The target was a helix-turn-helix transcriptional regulator from Collinsella, possibly a single domain of it. Its binding site spanned several helical stretches and the adjoining loops, and the binder was a 122-residue nanobody.

Target sequence: MTDVKESFAHNLRIFMAHADIKTAEELSAASGVSVYSIRNYLAKASTPSLESLAALGLALGCTPNDLMGWNTDEAA

Starting nanobody: QVQLQESGGGLVQAGGSLRLSCAASGTSYIIPVMGWYRQAPGKEREFVATILRNGYARYADSVKGRFTISRDNAKNTVYLQMNSLKPEDTAVYYCAVRAYDRGNYDRAYTYWGQGTQVTVSS

Modelled complex:
Amino acid sequence: MTDVKESFAHNLRIFMAHADIKTAEELSAASGVSVYSIRNYLAKASTPSLESLAALGLALGCTPNDLMGWNTDEAA
Amino acid sequence: QVQLQESGGGLVQAGGSLRLSCAASGTSYIIPVMGWYRQAPGKEREFVATILRNGYARYADSVKGRFTISRDNAKNTVYLQMNSLKPEDTAVYYCAVRAYDRGNYDRAYTYWGQGTQVTVSS
Repeated sequence: MTDVKESFAHNLRIFMAHADIKTAEELSAASGVSVYSIRNYLAKASTPSLESLAALGLALGCTPNDLMGWNTDEAA
Repeated sequence: QVQLQESGGGLVQAGGSLRLSCAASGTSYIIPVMGWYRQAPGKEREFVATILRNGYARYADSVKGRFTISRDNAKNTVYLQMNSLKPEDTAVYYCAVRAYDRGNYDRAYTYWGQGTQVTVSS
């Protein structure tokens, strides 16, 4: 997956803002994912395990597709 | 547009209980966070509680241990169970949600209910 770290960091920030979560510490408290891991995702240094991806989506009220940037569009 | 419908306010004696409800409606909206705020006469609107989709809740210090927020994601409804009510809890209580349209997720907006009066008498 080319650019997955960049897409994840970008979309993580969007969906944090939608949930009114402003910091990695807040997201860690809400999701149970370590603050270290979240900071690495935001810094484009790593991507989540499947379990972490699920926990982040549940806390943020979004889907893995949202976080991956695989949203449906009208693309031909 | 998300529409909010609050219910459950009223008059209650100190030490009593009330349960507020707020149903959010709107086609294609995702609601990551729901909450309650309150405003007493002559005071600024203040945070009471919020809850995320997974059930993670936050409370103002003044209500911890007495109030419980919950949500039913299937109904897009948020509840506030208020126990051990005090005259200081007298206020208009507002439901608030952040919501976005999945077809246009660039921006989320905050929507407010009209408010429901809670009056706690001595």

Numbering is sequential along each chain and follows no antibody scheme. At the start, CDR1 lay against target His18 and Ala19, CDR2 covered the area around target Ala30 and Ala59, and CDR3 reached target Ile14, Phe15, His18 and Asp66. All structures and binding changes described here were computed from predicted interfaces, and none was measured.

## Step 1: Positions 103 and 108

In CDR3, Gly103 to Arg was paired with Ala108 to Ser. The glycine had no lasting contact, while the alanine rested on target His18. With these replacements, the predicted association seemed to improve, and the variant became the running best.

Ser108 kept the packing and added a hydrogen bond to target His18, while binder Arg98 lost its bond to that residue's backbone. Arg103 found no steady partner, so the new hydroxyl was the likelier contributor, though it was not tested alone.

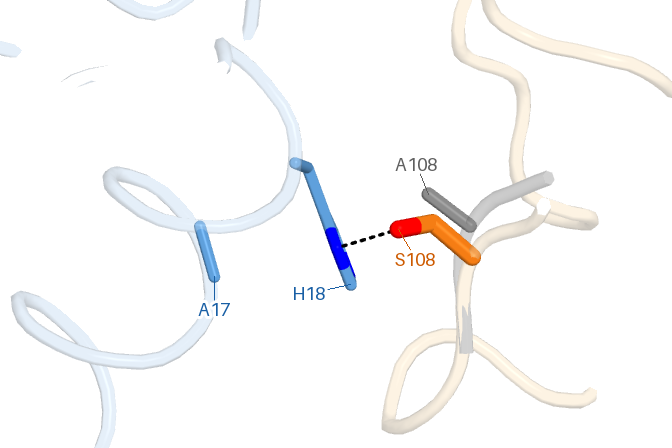
Ala108 to Ser beside target Ala17 and His18, with the old side chain gray, the new one orange and target residues blue. These views use one predicted model apiece and draw its polar contacts as dashes; some don't hold up in repeat predictions, and the text doesn't count them.

## Step 2: Positions 52 and 56

Leu52 to Phe and Tyr56 to Arg altered CDR2. The leucine had grazed target Ala19, Ile21, Ala30 and Ala59, and the tyrosine had covered target Ala29 and Ala30. When both were applied, predicted binding went down sharply, and the running best stood.

The variant could not be placed reliably. Crowding by phenylalanine or a charge against the small nonpolar alanines might have been responsible.

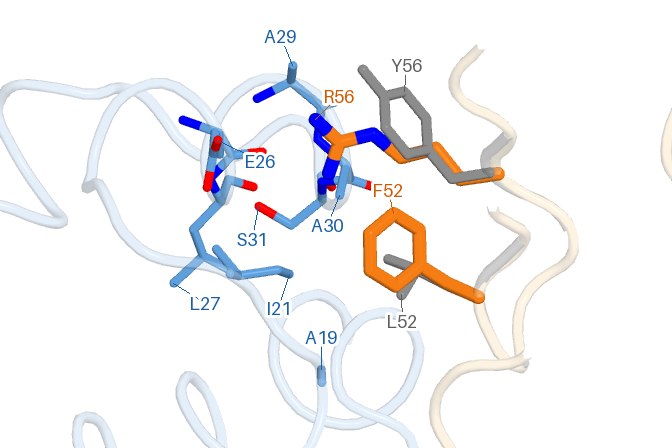
Leu52 to Phe and Tyr56 to Arg, overlaid on the earlier pose near target Ala19, Ile21, Ala29 and Ala30.

## Step 3: Position 100

Tyr100 to Trp enlarged a CDR3 ring that lay against target Phe15 and His18. The variant's modelled grip was looser than before, so tyrosine stayed.

Tryptophan kept both contacts and reached target Gly61. Binder Arg98 gained packing and a backbone bond at target His18, and binder Tyr105 bonded to target Asn11. However, binder Pro32 came away from target His18 and Ala19, suggesting that the larger ring was accommodated here at CDR1's expense.

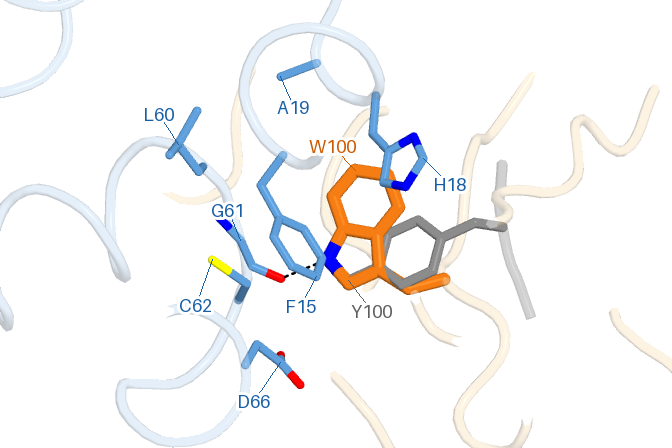
Tyr100 to Trp among target Phe15, His18, Ala19 and Gly61.

## Step 4: Positions 100 and 105

Tyr100 to Leu and Tyr105 to Leu exchanged two CDR3 rings for branched side chains. Both tyrosines had touched target Phe15, with the first also against target His18 and the second against target Ile14. Afterward, the binder was expected to bind about as before, and neither replacement was kept.

Leu100 still touched target His18 and Leu105 retained a backbone hydrogen bond to it, but their other packing disappeared. Binder Arg98 traded a bond to the target's Ala17 backbone for contact with its His18. The contacts did not explain why these losses cost so little.

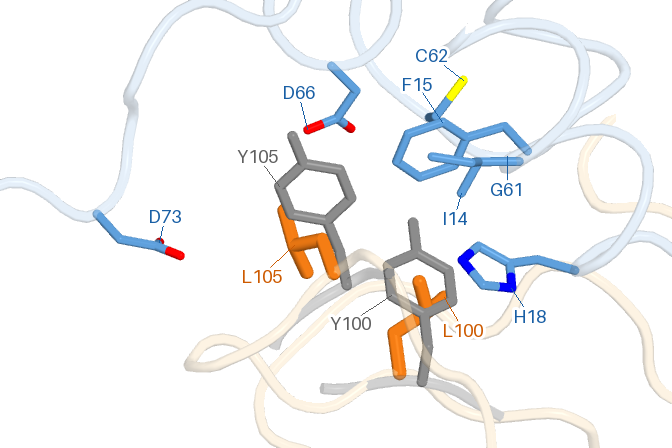
Tyr100 to Leu and Tyr105 to Leu near target Ile14, Phe15 and His18.

## Step 5: Positions 29 and 106

Tyr29 to Phe in CDR1 accompanied Asp106 to Glu in CDR3. The tyrosine had no steady partner, and the aspartate only brushed target Ile14 and His18. With this pair, the computed association seemed to improve, and both entered the running best.

Neither new residue gained a contact, but binder Tyr100 formed a hydrogen bond to the backbone of target Gly61. A small adjustment of the loops was plausible, though it could not be assigned to either replacement.

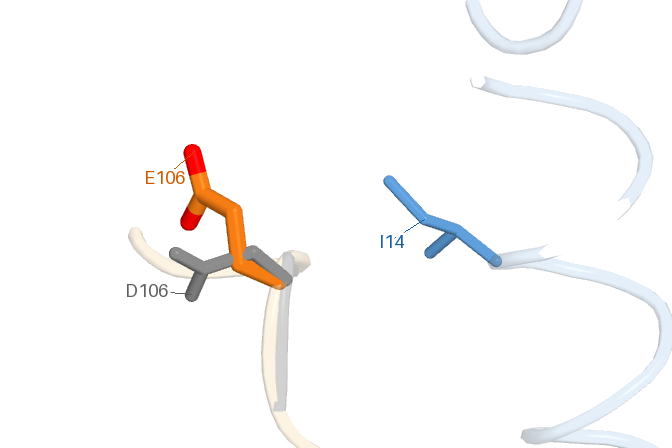
Asp106 to Glu beside target Ile14.

## Step 6: Positions 33 and 100

Val33 to Ser changed a CDR1 residue resting on target Ala19, and Tyr100 to Phe changed the residue spanning target Phe15, His18 and Gly61. When these were applied, predicted binding went down, and the pair was dropped.

Both positions kept their packing and binder Leu52 settled against target Ile21, but phenylalanine, lacking a hydroxyl, lost the bond to target Gly61. That loss, or a polar serine facing alanine's methyl group, could have accounted for the decline.

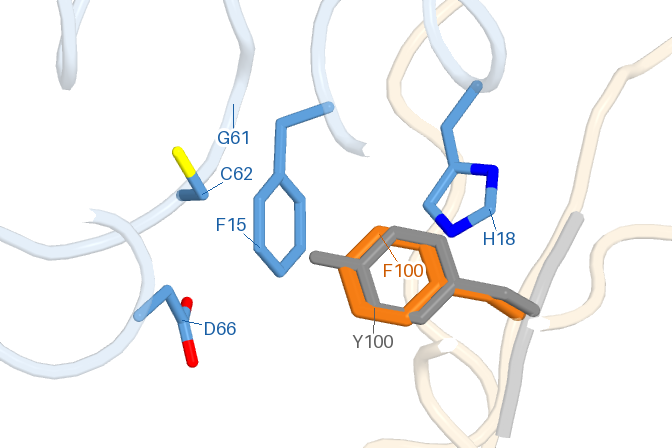
Tyr100 to Phe near target Phe15, His18 and Gly61.

## Step 7: Positions 58 and 98

Arg58 to Lys in CDR2 came with Arg98 to Tyr in CDR3. The first arginine had formed a salt bridge with target Glu26, while the second had bonded to the target's Ala17 backbone and leaned on its Asp20. The variant's predicted grip was far looser, leaving the running best unchanged.

Lys58 preserved the salt bridge. Tyr98 still touched target Asp20 but lost the backbone bond. Removing a hydrogen bond and a positive charge beside an acidic residue seemed the likelier cause, although the lysine may have contributed.

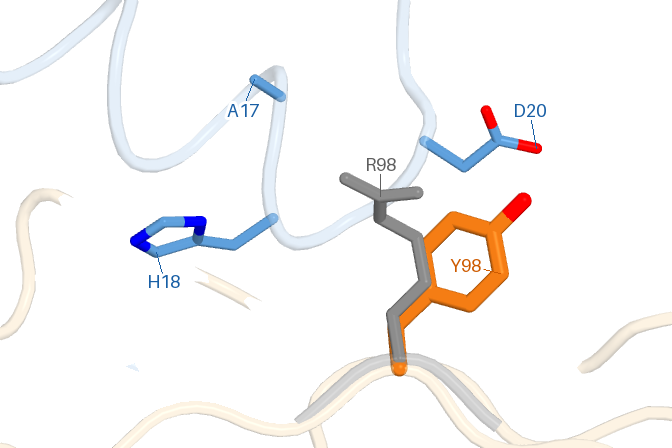
Arg98 to Tyr beside target Ala17, His18 and Asp20.

## Step 8: Positions 52 and 100

Leu52 to Thr was combined with Tyr100 to Leu. The leucine had sat lightly among target Ala19, Ile21, Ala30 and Ala59, and the tyrosine had engaged target Phe15, His18 and Gly61. After these replacements, the binder was predicted to bind much more loosely, and both were discarded.

No dependable pose emerged. Leu100 had been tolerated in step 4, in different company, whereas both variants at position 52 fared badly. This hinted that Leu52 suited its nonpolar surroundings or supported the shape of CDR2.

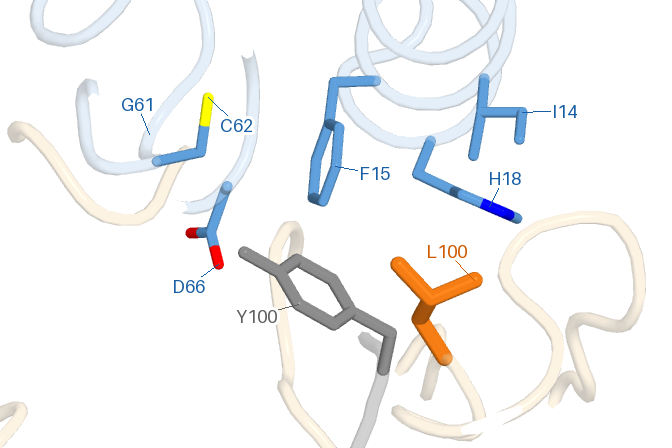
Tyr100 to Leu near target Phe15, His18 and Gly61.

## Step 9: Position 100

Tyr100 to Trp was tried on a binder now carrying Phe29 and Glu106. The tyrosine had lain against target Phe15 and His18 and bonded to the backbone of target Gly61. With tryptophan, the modelled association seemed to improve, giving a new running best.

Trp100 kept the packing and gave up the hydrogen bond. Its broader ring may have covered the two target rings better, and this time binder Pro32 lost no contacts. The reversal from step 3 suggested that the benefit depended on one or both replacements from step 5.

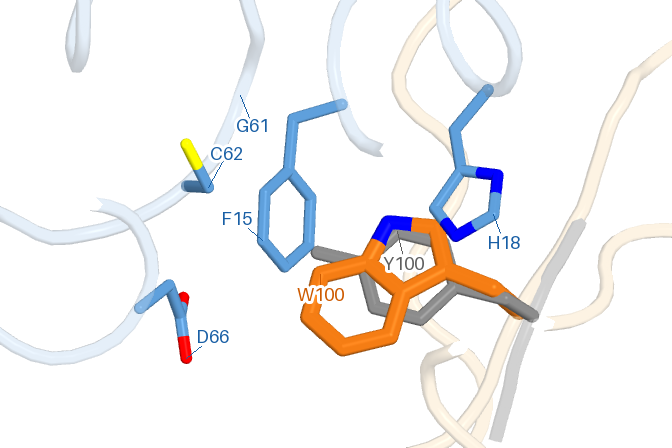
Tyr100 to Trp beside target Phe15, His18 and Gly61.

## Step 10: Position 107

Arg107 to Asn changed a CDR3 residue that only skimmed target His18. When it was applied, predicted binding stayed about flat, and arginine was retained.

Asparagine made the same glancing contact, while binder Tyr105 slipped off target Ile14. Neither arginine's length nor its charge appeared to matter much here.

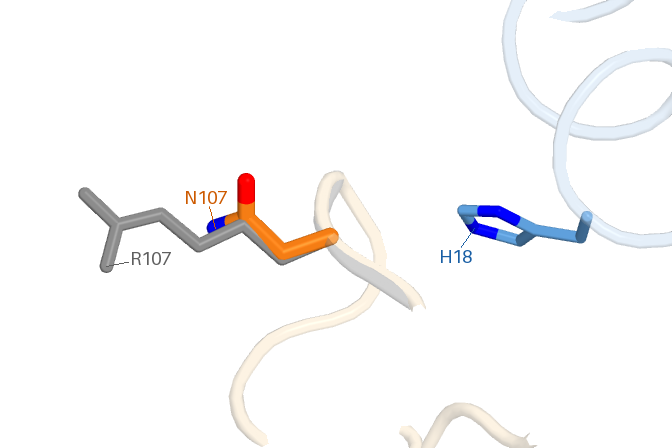
Arg107 to Asn beside target His18.

## Step 11: Position 102

Arg102 to Phe replaced the CDR3 residue that formed a salt bridge with target Asp66. The variant's computed grip was looser than before, and it was set aside.

Phenylalanine found no stable contact. Because this replacement came alone, the lost charge pair was the most direct explanation: a nonpolar ring offers little to a carboxylate.

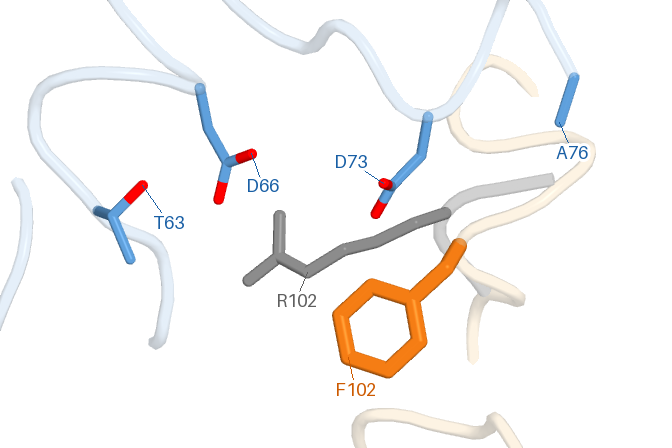
Arg102 to Phe near target Thr63 and Asp66.

## Step 12: Positions 107 and 108

Arg107 to His and Ser108 to Leu both lay by target His18, which the arginine had brushed and the serine had held through packing and a hydrogen bond. Afterward, the binder was expected to bind far more loosely, and the running best stood.

His107 remained marginal, and Leu108 touched target His18 without the hydrogen bond. Binder Arg98 also lost its hold on target Ala17 and Asp20, so the bulkier leucine may have disturbed that part of the loop.

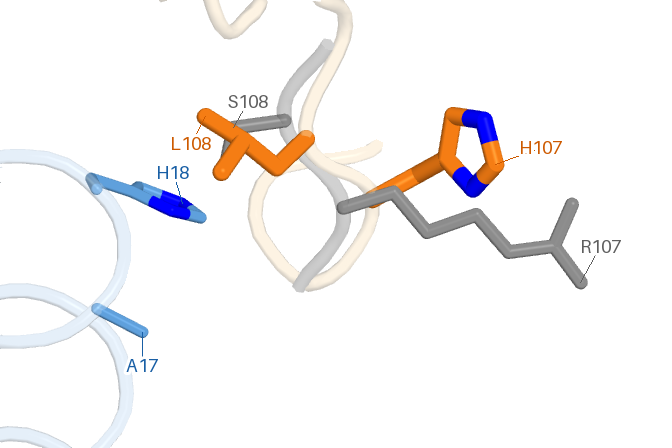
Arg107 to His and Ser108 to Leu beside target Ala17 and His18.

## Step 13: Position 56

Tyr56 to Trp enlarged the CDR2 ring covering target Ala29 and Ala30. With this replacement, the predicted association seemed to hold, and tyrosine stayed.

Tryptophan covered both alanines and added a hydrogen bond to the backbone of target Ala29. Either flat ring apparently suited the patch, and the new bond may merely have replaced one to water.

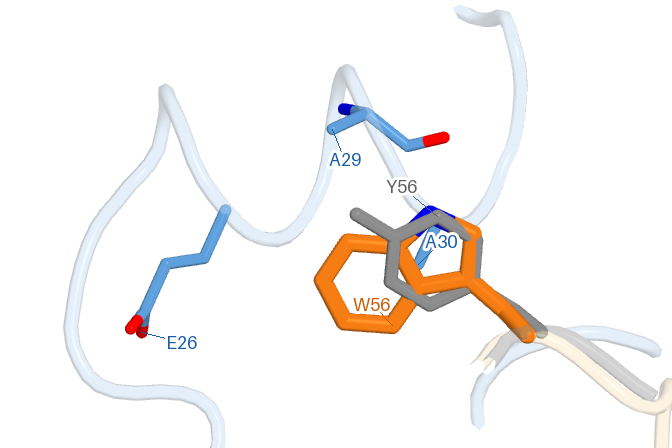
Tyr56 to Trp near target Glu26, Ala29 and Ala30.

## Step 14: Positions 53 and 107

Arg53 to Met in CDR2 was paired with Arg107 to His. The first arginine had rested on target Gly61, and the second had grazed target His18. When both were applied, computed binding stayed roughly flat, and neither was carried forward.

The contacts were unchanged, suggesting that position 53 relied on its long chain more than its charge. The tolerance of His107 also pointed toward Leu108 as the main liability in step 12.

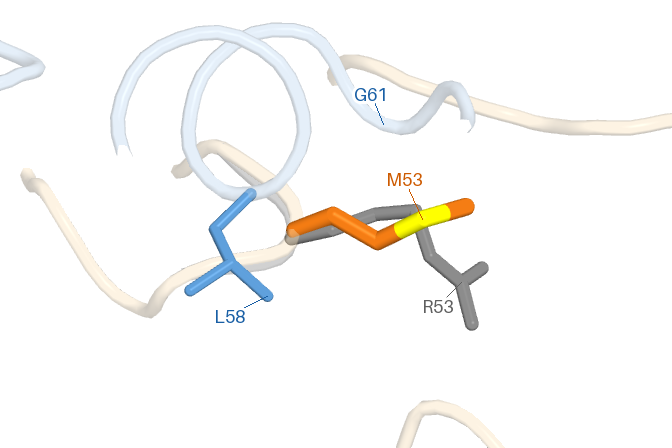
Arg53 to Met beside target Leu58 and Gly61.

## Step 15: Positions 100 and 106

Trp100 to Tyr came with Glu106 to Met. The tryptophan had lain against target Phe15 and His18, and the glutamate by now rested on target Ile14. The variant's modelled grip was looser, so the running best remained.

Both new residues kept those partners, leaving no lost contact to explain the decline. A smaller ring being less favorable agreed with step 9, but the removal of glutamate's charge could also have mattered.

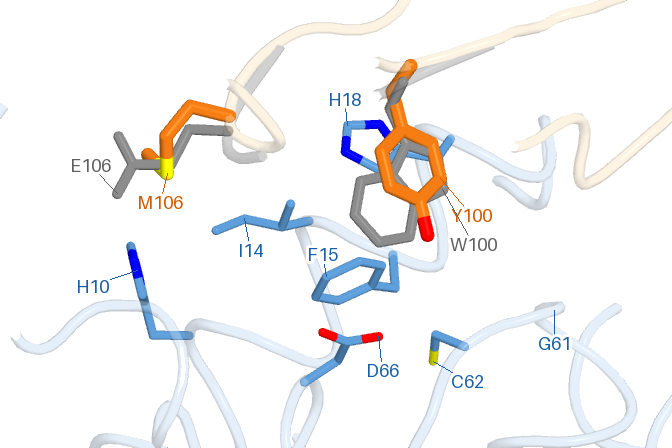
Trp100 to Tyr and Glu106 to Met near target Ile14, Phe15 and His18.

## Step 16: Positions 100 and 106

Trp100 to Phe and Glu106 to Lys changed the same two residues facing target Phe15, His18 and Ile14. After these replacements, the binder was predicted to bind more loosely, and neither was kept.

Phe100 retained the ring contacts, but Lys106 only brushed target Ile14 and His18, and binder Arg98 left target Asp20. Reduced ring area and the reversed charge were both plausible causes.

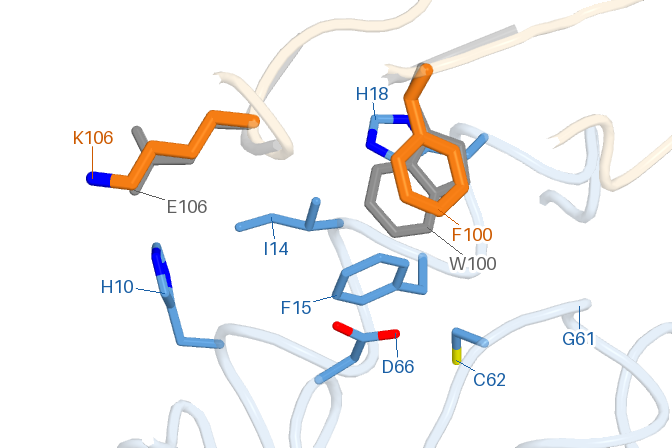
Trp100 to Phe and Glu106 to Lys near target His10, Ile14, Phe15 and His18.

## Step 17: Positions 32 and 33

Pro32 to Trp and Val33 to Leu enlarged two CDR1 residues. Both had touched target Ala19, and the proline also met target His18. With this pair, the predicted association seemed to deteriorate severely, and the variant was dropped.

Its placement was too uncertain to read contacts from. Added bulk at a close approach, or the loss of proline's backbone constraint, may have spoiled the fit.

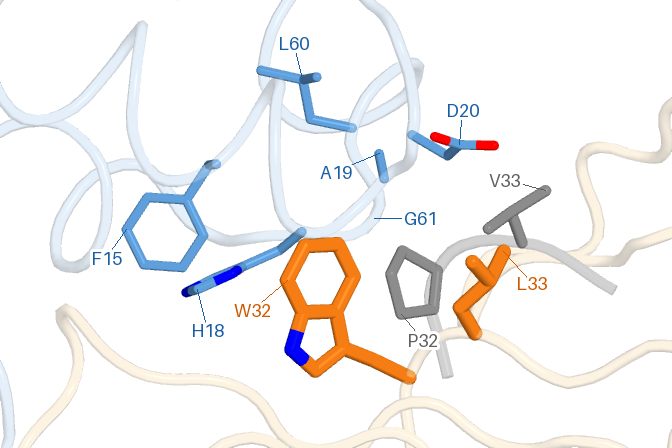
Pro32 to Trp and Val33 to Leu near target His18, Ala19 and Asp20.

## The resulting design

The overall best was the design from step 9: QVQLQESGGGLVQAGGSLRLSCAASGTSFIIPVMGWYRQAPGKEREFVATILRNGYARYADSVKGRFTISRDNAKNTVYLQMNSLKPEDTAVYYCAVRAWDRRNYERSYTYWGQGTQVTVSS

It carried Tyr29 to Phe, Tyr100 to Trp, Gly103 to Arg, Asp106 to Glu and Ala108 to Ser. Its predicted binding was far better than the starting nanobody's, and its interface was modelled with confidence.

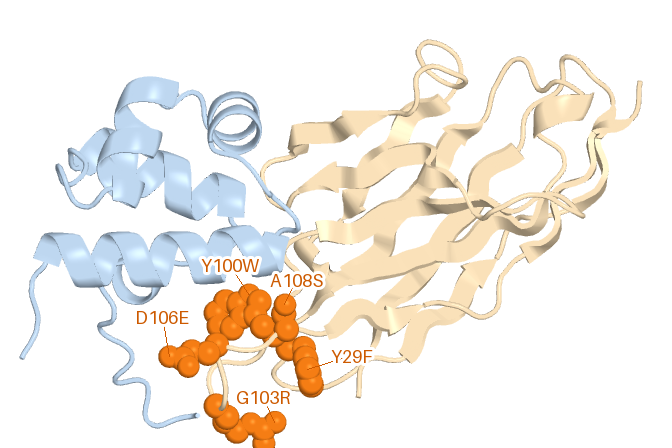
The final complex, with the target pale blue, the binder pale orange and side chains that differ from the start as orange spheres.

## What the predictions favored

The predictions favored a binder that surrounded target His18 and its neighbors. In CDR3, that meant a small hydrogen-bonding serine at 108, arginine at 98 reaching target Ala17 and Asp20, and tryptophan at 100 against target Phe15 and His18, although tryptophan helped only once binder Phe29 and Glu106 were present. Binder Arg102 supplied a positive partner for target Asp66, while binder Tyr105 and Glu106 covered target Ile14.

In the binder's other loops, the predictions favored keeping compact, nonpolar Pro32 and Val33, leucine at 52 and an aromatic ring at 56. Binder Asn54 bonded to the backbone of target Ala30 but was never varied. Binder positions 53 and 107 tolerated the replacements in steps 10 and 14 and looked the most flexible.

The changes to avoid were added bulk at binder positions 32, 33 and 108, replacement of Leu52, and loss of arginine at 98 or 102. Of these warnings, only the one for position 102 rested on a single replacement, and the others were inferred from pairs.